# Designing a helical minibinder against the ubiquitin–eL40 fusion protein

The target is the ubiquitin-ribosomal protein eL40 fusion protein: MHIFVRTLTRTISCSVEPTDTIESIKNEIRDRDGPPGDQQRLLFQGRQLEDSQTVYHYNIQAHNTIHMVLRLNGGVPNRMLDPYLKALAEKYNSKMLICRKCYARNHLKAHNCRKCKSSDLRPKKILDDKRV

The starting design is an 80-residue minibinder: SVRELIEDMRMLSYQFQEIDPEIGRYLMEVVRILRRDGRPTEDTRQALRRAIRAARRRRGSAVHQNLADVLEIILDYVQQ

The two are predicted to dock like this:
């Protein structure tokens, strides 16, 4: 049967059987250019899914959607932005334009800056992890 | 879309419940207001500002400062 895995950037379709483990779903996500399984948190109906449990255990059925988020951790170097927070920042930062003249933030559909009326608008640069 | 924003904020709140439950509650207040209003409003923006201030009070915590940076981006997004 097919289920959906919702990430910050896309939804993917996974082929699973009721006897498959949550770990096997995480492995499929990793194999499709996702993060390593130990960084994945899978959520269904407000519950975090445990690796050793089966699809059947959680009553996950065809066409249901599982949410994949990344584990927030303090084990990364202090200068690294957490990958989940970085992805979230990229998602919403790319939905804005920056005025080159006054640096005001504007809607993606804006033709002119809301402050200075300049037409010189560009997408905002994503967050840099150089900050401490 | 507002629906997508609500879901992203809800997931972020769940992730912070283990790290800092107080921050989790601030994030859920943003979700509550977004669901109530169906669109971003001044109450949404003030709830985000409260969450940002709360996260910034944890000066020695990189994850809290990174959260505050992300919430500022979201605040700018909803001011459109």
């Amino acid at each position: 049967m097919h289920i959906f895995v919702r990430t910050l950037t896309r939804t993917i379709s996974c082929s699973v059987e009721p006897t498959d483990t949550i770990e096997s779903i995480k492995n499929e996500i990793r194999d499709r250019d996702g993060p390593p399984g130990d960084q994945q948190r899978l959520l269904f109906q407000g519950r975090q899914l445990e690796d050793s449990q089966t699809v059947y255990h959680y009553n996950i059925q065809a066409h249901n959607t599982i949410h994949m988020v990344l584990r927030l951790n303090g084990g990364v170097p202090n200068r690294m932005l957490d990958p989940y927070l970085k992805a979230l920042a990229e998602k919403y930062n790319s939905k804005m334009l920056i005025c080159r003249k006054c640096y005001a933030r504007n809607h993606l559909k804006a033709h002119n800056c809301r402050k200075c009326k300049s037409s010189d608008l560009r997408p905002k640069k994503i967050l840099d992890d150089k900050r401490v | 879309s507002v629906r997508e924003l609500i879901e992203d904020m809800r997931m972020l709140s769940y992730q912070f419940q283990e790290i800092d439950p107080e921050i989790g509650r601030y994030l859920m207040e943003v979700v509550r207001i977004l669901r109530r209003d169906g669109r971003p409003t001044e109450d949404t923006r003030q709830a985000l500002r409260r969450a940002i201030r709360a996260a910034r009070r944890r000066r020695g915590s990189a994850v809290h400062q990174n959260l505050a940076d992300v919430l500022e981006i979201i605040l700018d997004y909803v001011q459109q």

The site combines a sheet surface, including target L43, H67 and V69, with a helical stretch, including target L81, L85, L88 and Y92. The binder's helix 1 spans both, while its helix 4 lies along the helical stretch and reaches target M96 and R105.

None of these binders was made or assayed, so every structure and outcome is a prediction. Each step applies one or more swaps to the binder and is compared with the current lead, the best design so far.

## Along the target's helical stretch

Step 1, F16R, is computed to be roughly neutral. In helix 1, the arginine keeps the phenylalanine's contact with target L72, reaches L85 and forms a salt bridge with D82. The added contacts bring no clear benefit, so the starting design remains the current lead.

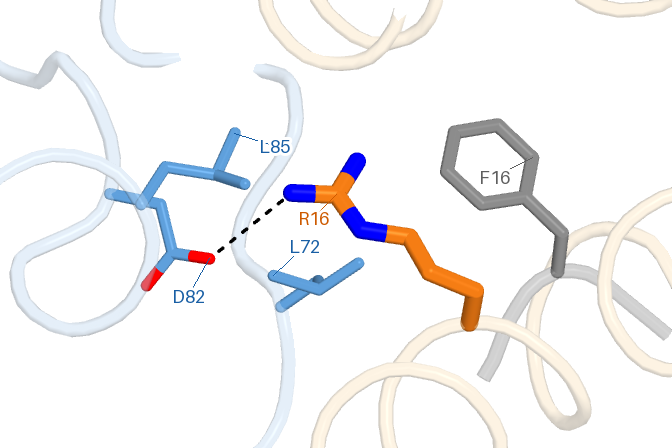
F16R beside target L72, D82 and L85, with the old side chain gray, the new one orange and target residues blue. The close-ups each come from a single predicted structure, whose polar contacts are dashed; the text goes by what most predictions agree on, which may be fewer bonds.

Step 2, Y77W, is predicted to boost binding. The tyrosine in helix 4 rests against target Y92 and K95, and the larger tryptophan also covers M96, which may explain the gain in this setting. Binder D76 adds a salt bridge to target R114. The swap is carried forward.

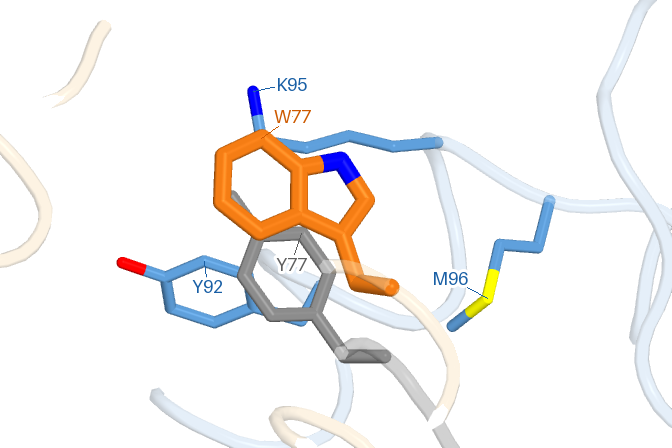
Y77W with target Y92, K95 and M96.

In step 3, N66A is computed to be strongly favorable. The asparagine in helix 4 lay against target L81, whereas alanine only grazes L85. Binder M11 gains contacts with target R6, T7 and L8, while binder Q15 and F16 leave target L72. Removing a polar group from a leucine-rich surface plausibly lets the binder settle differently. This design becomes the current lead.

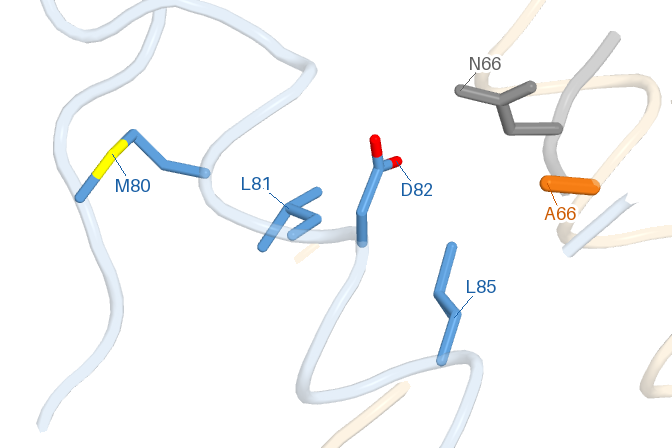
N66A with target M80, L81, D82 and L85.

## Helix 1 and its neighbors across the sheet

Step 4, Q15S, is predicted to diminish binding sharply. The glutamine in helix 1 lies against target V69, L70 and L81 and hydrogen-bonds to the L70 backbone. Serine is probably too short to do the same, though the variant has no reliable bound structure to confirm this.

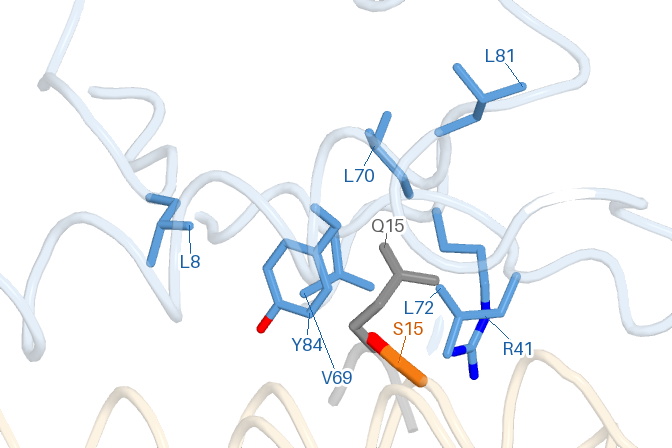
Q15S with target L8, R41, V69, L70, L72, L81 and Y84.

Step 5 combines L5A/L12Y/Y14F/E18R and is computed to be highly unfavorable. In the current lead, these helix 1 positions meet target Y92, the Y84/L88 pair, the L43/G46/H67 patch and R41, respectively. E18R turns a salt bridge partner into a like charge, but the variant cannot be placed with confidence, and no single swap can be blamed.

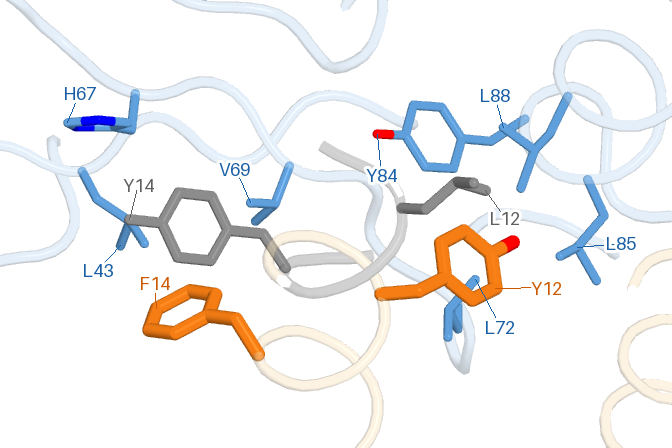
Y14F and L12Y with target L43, H67, V69, L72, Y84, L85 and L88.

With Q15M, step 6 brings a large predicted drop in binding. Methionine touches target V69, L72 and Y84, but its side chain cannot donate a hydrogen bond to the L70 backbone. Binder M11 also loses target R6, T7 and L8. Together with the serine result, this suggests that position 15 needs both reach and a donor.

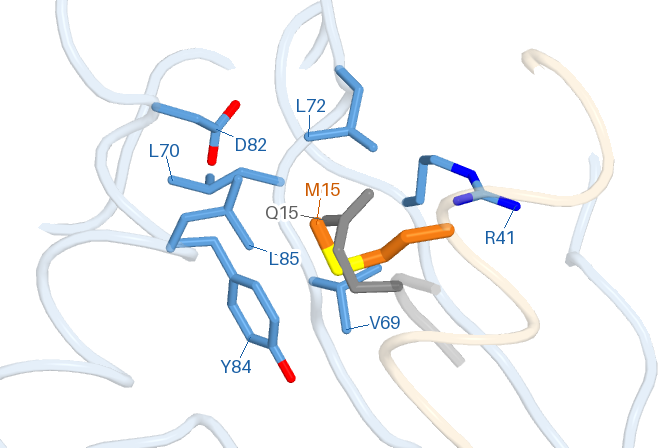
Q15M with target R41, V69, L70, L72, D82, Y84 and L85.

Step 7, E7D/D8E/M11E/D76E, is computed to be very unfavorable. Binder D7 forms a salt bridge with target R6, E8 keeps K91 but loses R6, and E76 pairs with R105 and R114. Binder E11 hydrogen-bonds to target H67 but puts a charge beside L8, and binder Q15 loses its backbone bond. The new salt bridges apparently cannot offset these changes, and the current lead stands.

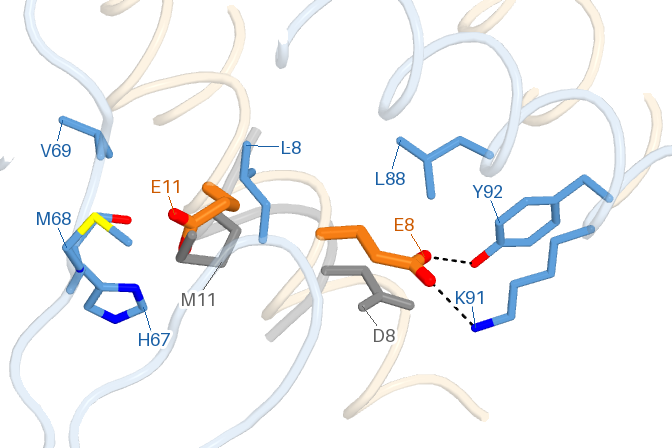
M11E and D8E with target L8, H67, M68, V69, L88, K91 and Y92.

In step 8, M11Y is predicted to diminish binding greatly. Tyrosine keeps the methionine's contacts with target R6, T7, L8 and H67, adds M68, V69 and Y84, and hydrogen-bonds to the L8 and M68 backbones. These contacts do not explain the loss, although a rigid ring may fit less comfortably than a flexible chain.

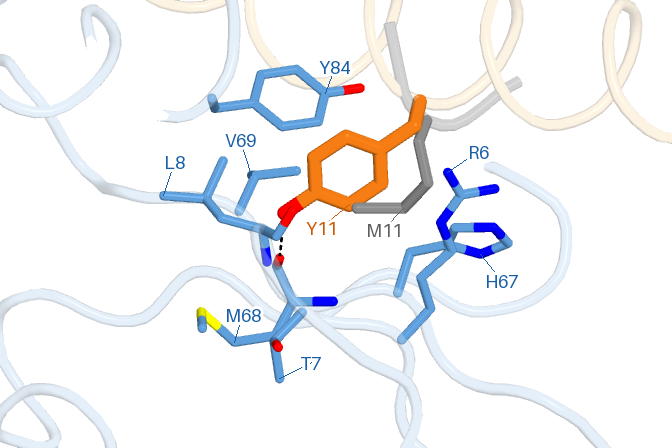
M11Y with target R6, T7, L8, H67, M68, V69 and Y84.

Step 9, L12F/E18P/A66F/I73L, is computed to be deeply unfavorable. The swaps enlarge side chains facing target Y84, L88 and L85, remove the salt bridge to R41, and reshape the residue lying on A89, Y92 and N93. Proline can also disrupt a helix. With no trustworthy bound structure, the cause remains open.

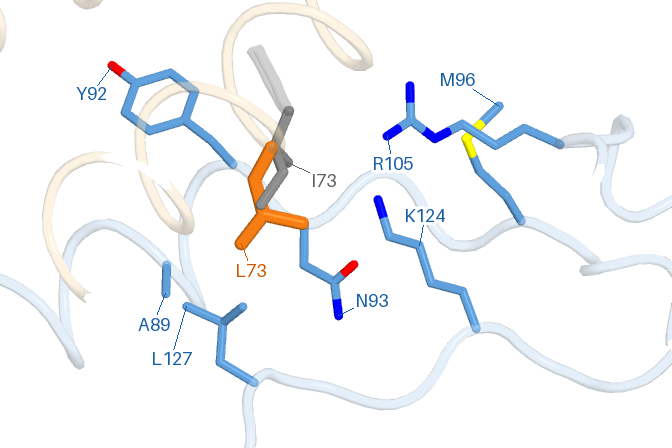
I73L with target A89, Y92, N93, M96, R105, K124 and L127.

For M11L, step 10, the computed effect is unfavorable, though milder than for tyrosine. Leucine touches the same target residues as methionine, but binder L12 loses target Y84, and binder D76 approaches the like-charged target D129. Both single swaps at position 11 fit a preference for a slender, unbranched side chain.

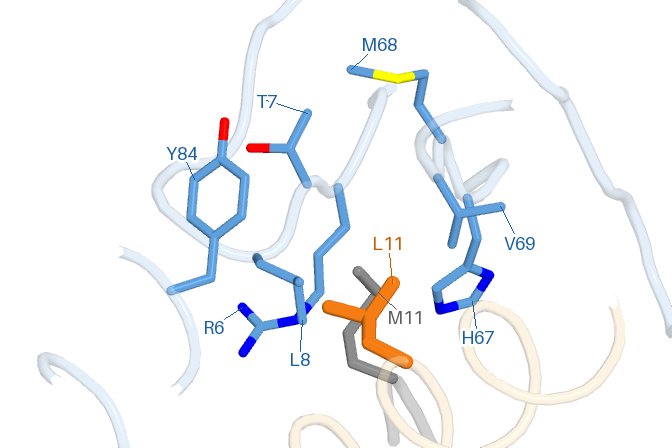
M11L with target R6, T7, L8, H67, M68, V69 and Y84.

Step 11, Y14Q, is predicted to diminish binding severely. The tyrosine in helix 1 covers target L43, G46 and H67, while glutamine finds no lasting partner. Binder M11 also loses target R6, and binder E18 no longer lies against target R41, suggesting that the ring helps seat the helix.

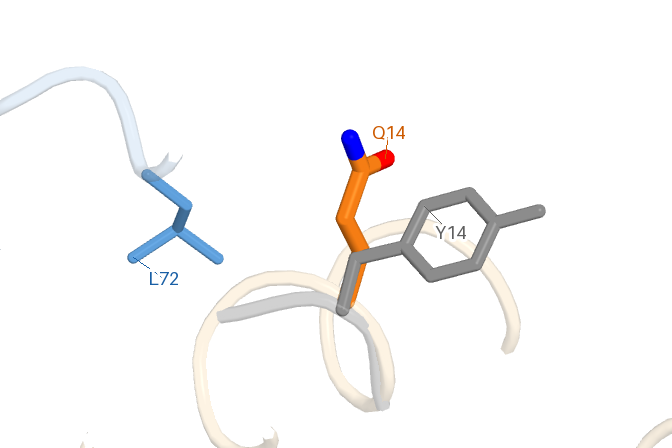
Y14Q with target L72, the old binder laid onto the new pose.

Y14N, in step 12, is computed to be strongly unfavorable. Asparagine touches target L43 and hydrogen-bonds to H67, but leaves G46 uncovered. A small amide seems a poor substitute for a broad aromatic face, even when it finds a partner.

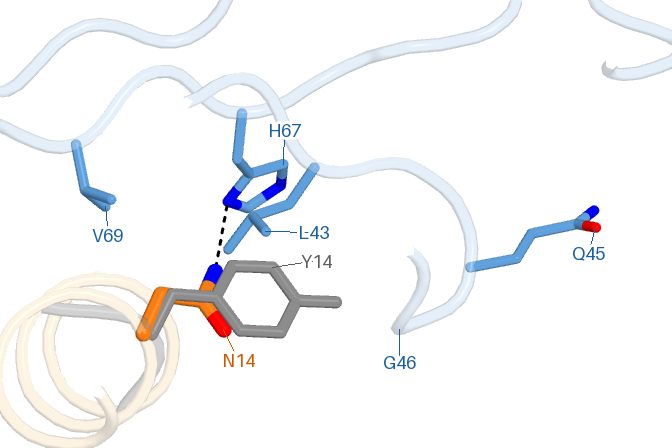
Y14N with target L43, Q45, G46, H67 and V69.

## Contacts on helices 1 and 4

Step 13, Y14L/Q15E/E18L/D76E, is predicted to diminish binding substantially. Binder L14 only brushes target L43. Binder E15 trades the L70 backbone bond for one to target L72 and takes over the R41 salt bridge that position 18 gives up. Binder E76 pairs with target R105 and K124 but sits near D129. The loss agrees with the single swaps at 14 and 15, without isolating either position.

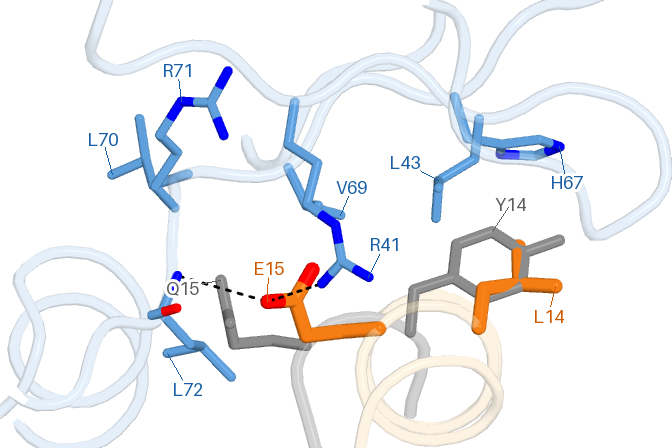
Q15E and Y14L with target R41, L43, H67, V69, L70, R71 and L72.

In step 14, D8Q/D69Y/I73H/I74V is computed to be highly unfavorable. Binder Q8 retains target L88 but loses the salt bridges to R6 and K91 and the hydrogen bond to Y92. In helix 4, Y69 gains target L81, A89 and L127, H73 leaves Y92, and V74 stays on it. The whole binder shifts, pulling its M11 off target R6, T7 and L8. Any of these changes could contribute.

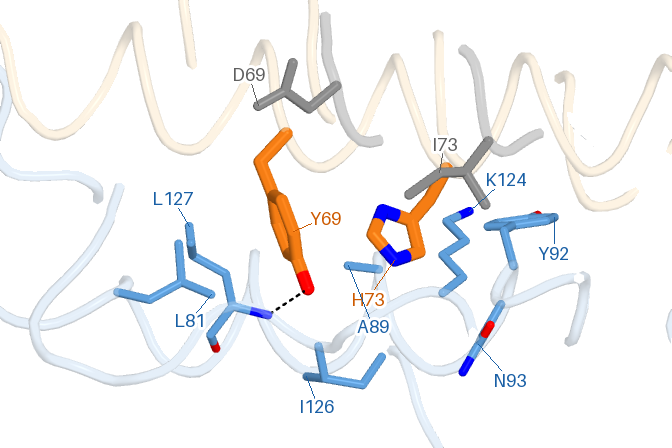
I73H and D69Y with target L81, A89, Y92, N93, K124, I126 and L127.

Step 15, W77Y, is predicted to boost binding and is carried forward. In the current lead, tryptophan touches only target Y92, while the restored tyrosine also reaches K95 and M96. This reverses step 2, but N66A has arrived in between. Each time, the favored ring is the one that reaches M96, so the better choice seems to depend on how the binder sits.

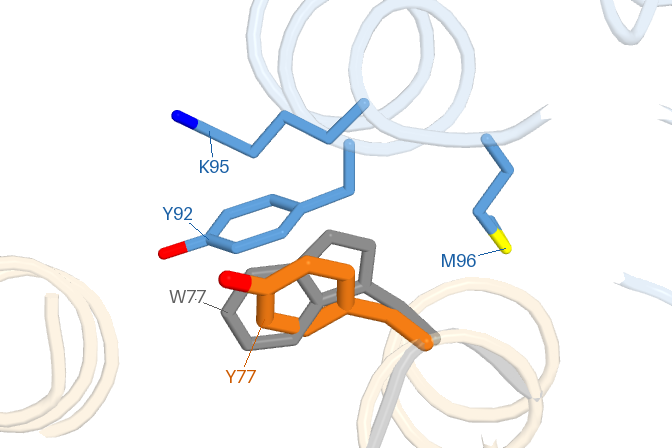
W77Y with target Y92, K95 and M96, the old binder laid onto the new pose.

## The rim and outer surface

Step 16, R3E, leaves predicted binding about the same. Neither side chain, near the start of helix 1, makes steady contact with the target, which probably explains why the charge reversal matters little. It is not kept.

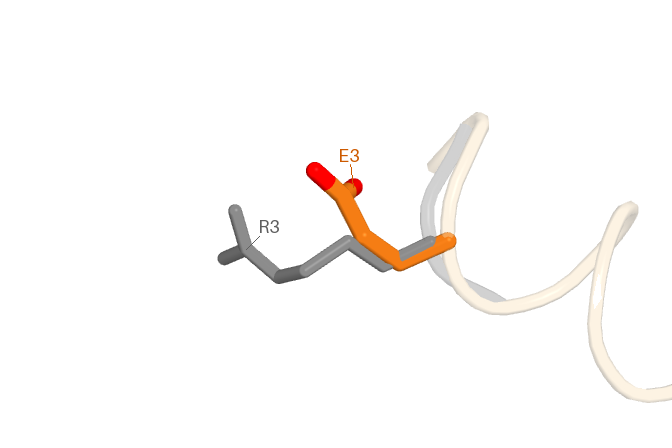
R3E, with no target residue close enough to draw.

L27M, step 17, is computed to be essentially neutral. This helix 2 position has no regular target partner before or after. Binder D76 loses both a salt bridge to target K124 and an unfavorable approach to D129, changes that may offset each other. The current lead is unchanged.

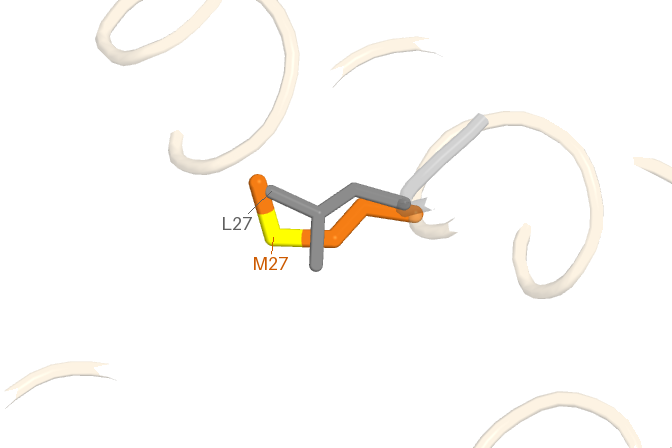
L27M, with no target residue close enough to draw.

Step 18, F16W/Q17E/R35E/V78A, is predicted to boost binding, and all four swaps are kept. Binder W16 covers target L81 as well as L85, extending the nonpolar contact. Binder E17 forms a salt bridge with target R41, where glutamine only skimmed L43. Positions 35 and 78 have no steady target contacts. The helix 1 swaps offer the readiest explanation, but none is tested alone.

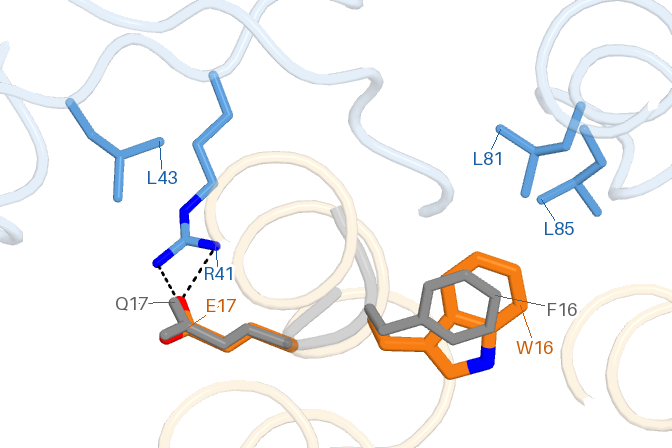
F16W and Q17E with target R41, L43, L81 and L85.

## What the target wants from a binder

The best design comes from step 18. It carries F16W/Q17E/R35E/N66A/V78A relative to the start, with a confidently modelled interface and far better predicted binding.

Its sequence is: SVRELIEDMRMLSYQWEEIDPEIGRYLMEVVRILERDGRPTEDTRQALRRAIRAARRRRGSAVHQALADVLEIILDYAQQ

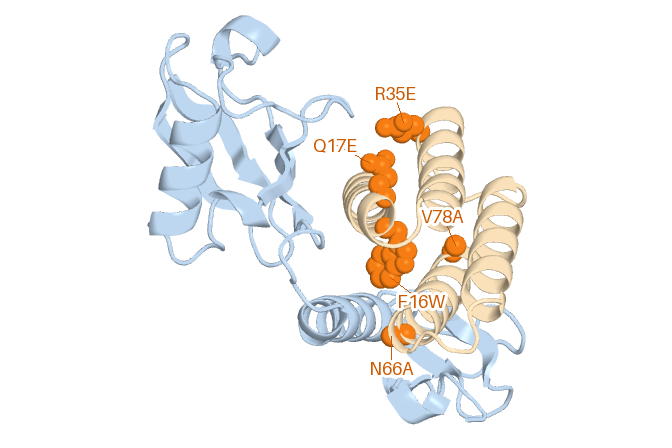
The final complex, with the target pale blue, the binder pale orange and side chains that differ from the start as orange spheres.

On helix 1, the predictions favor a flexible methionine at 11 against target R6, T7, L8 and H67, a tyrosine at 14 over L43 and G46, and a glutamine at 15 bonded to the L70 backbone. Every replacement tried at these positions belongs to a design with poorer predicted binding.

Along the target's helical stretch, they favor a small alanine at binder position 66 and an aromatic ring at 77 that reaches target M96. The best design also places nonpolar L12, W16, V70, I73 and I74 along this surface, and acidic D8, E17 and E18 opposite target R6, K91 and R41, though their individual contributions are less certain.

The predictions argue against bulk or branching at binder position 11, polar amides at 14, and losing the hydrogen bond donor at 15. They also warn against trading these well-fitted side chains for extra contacts or salt bridges.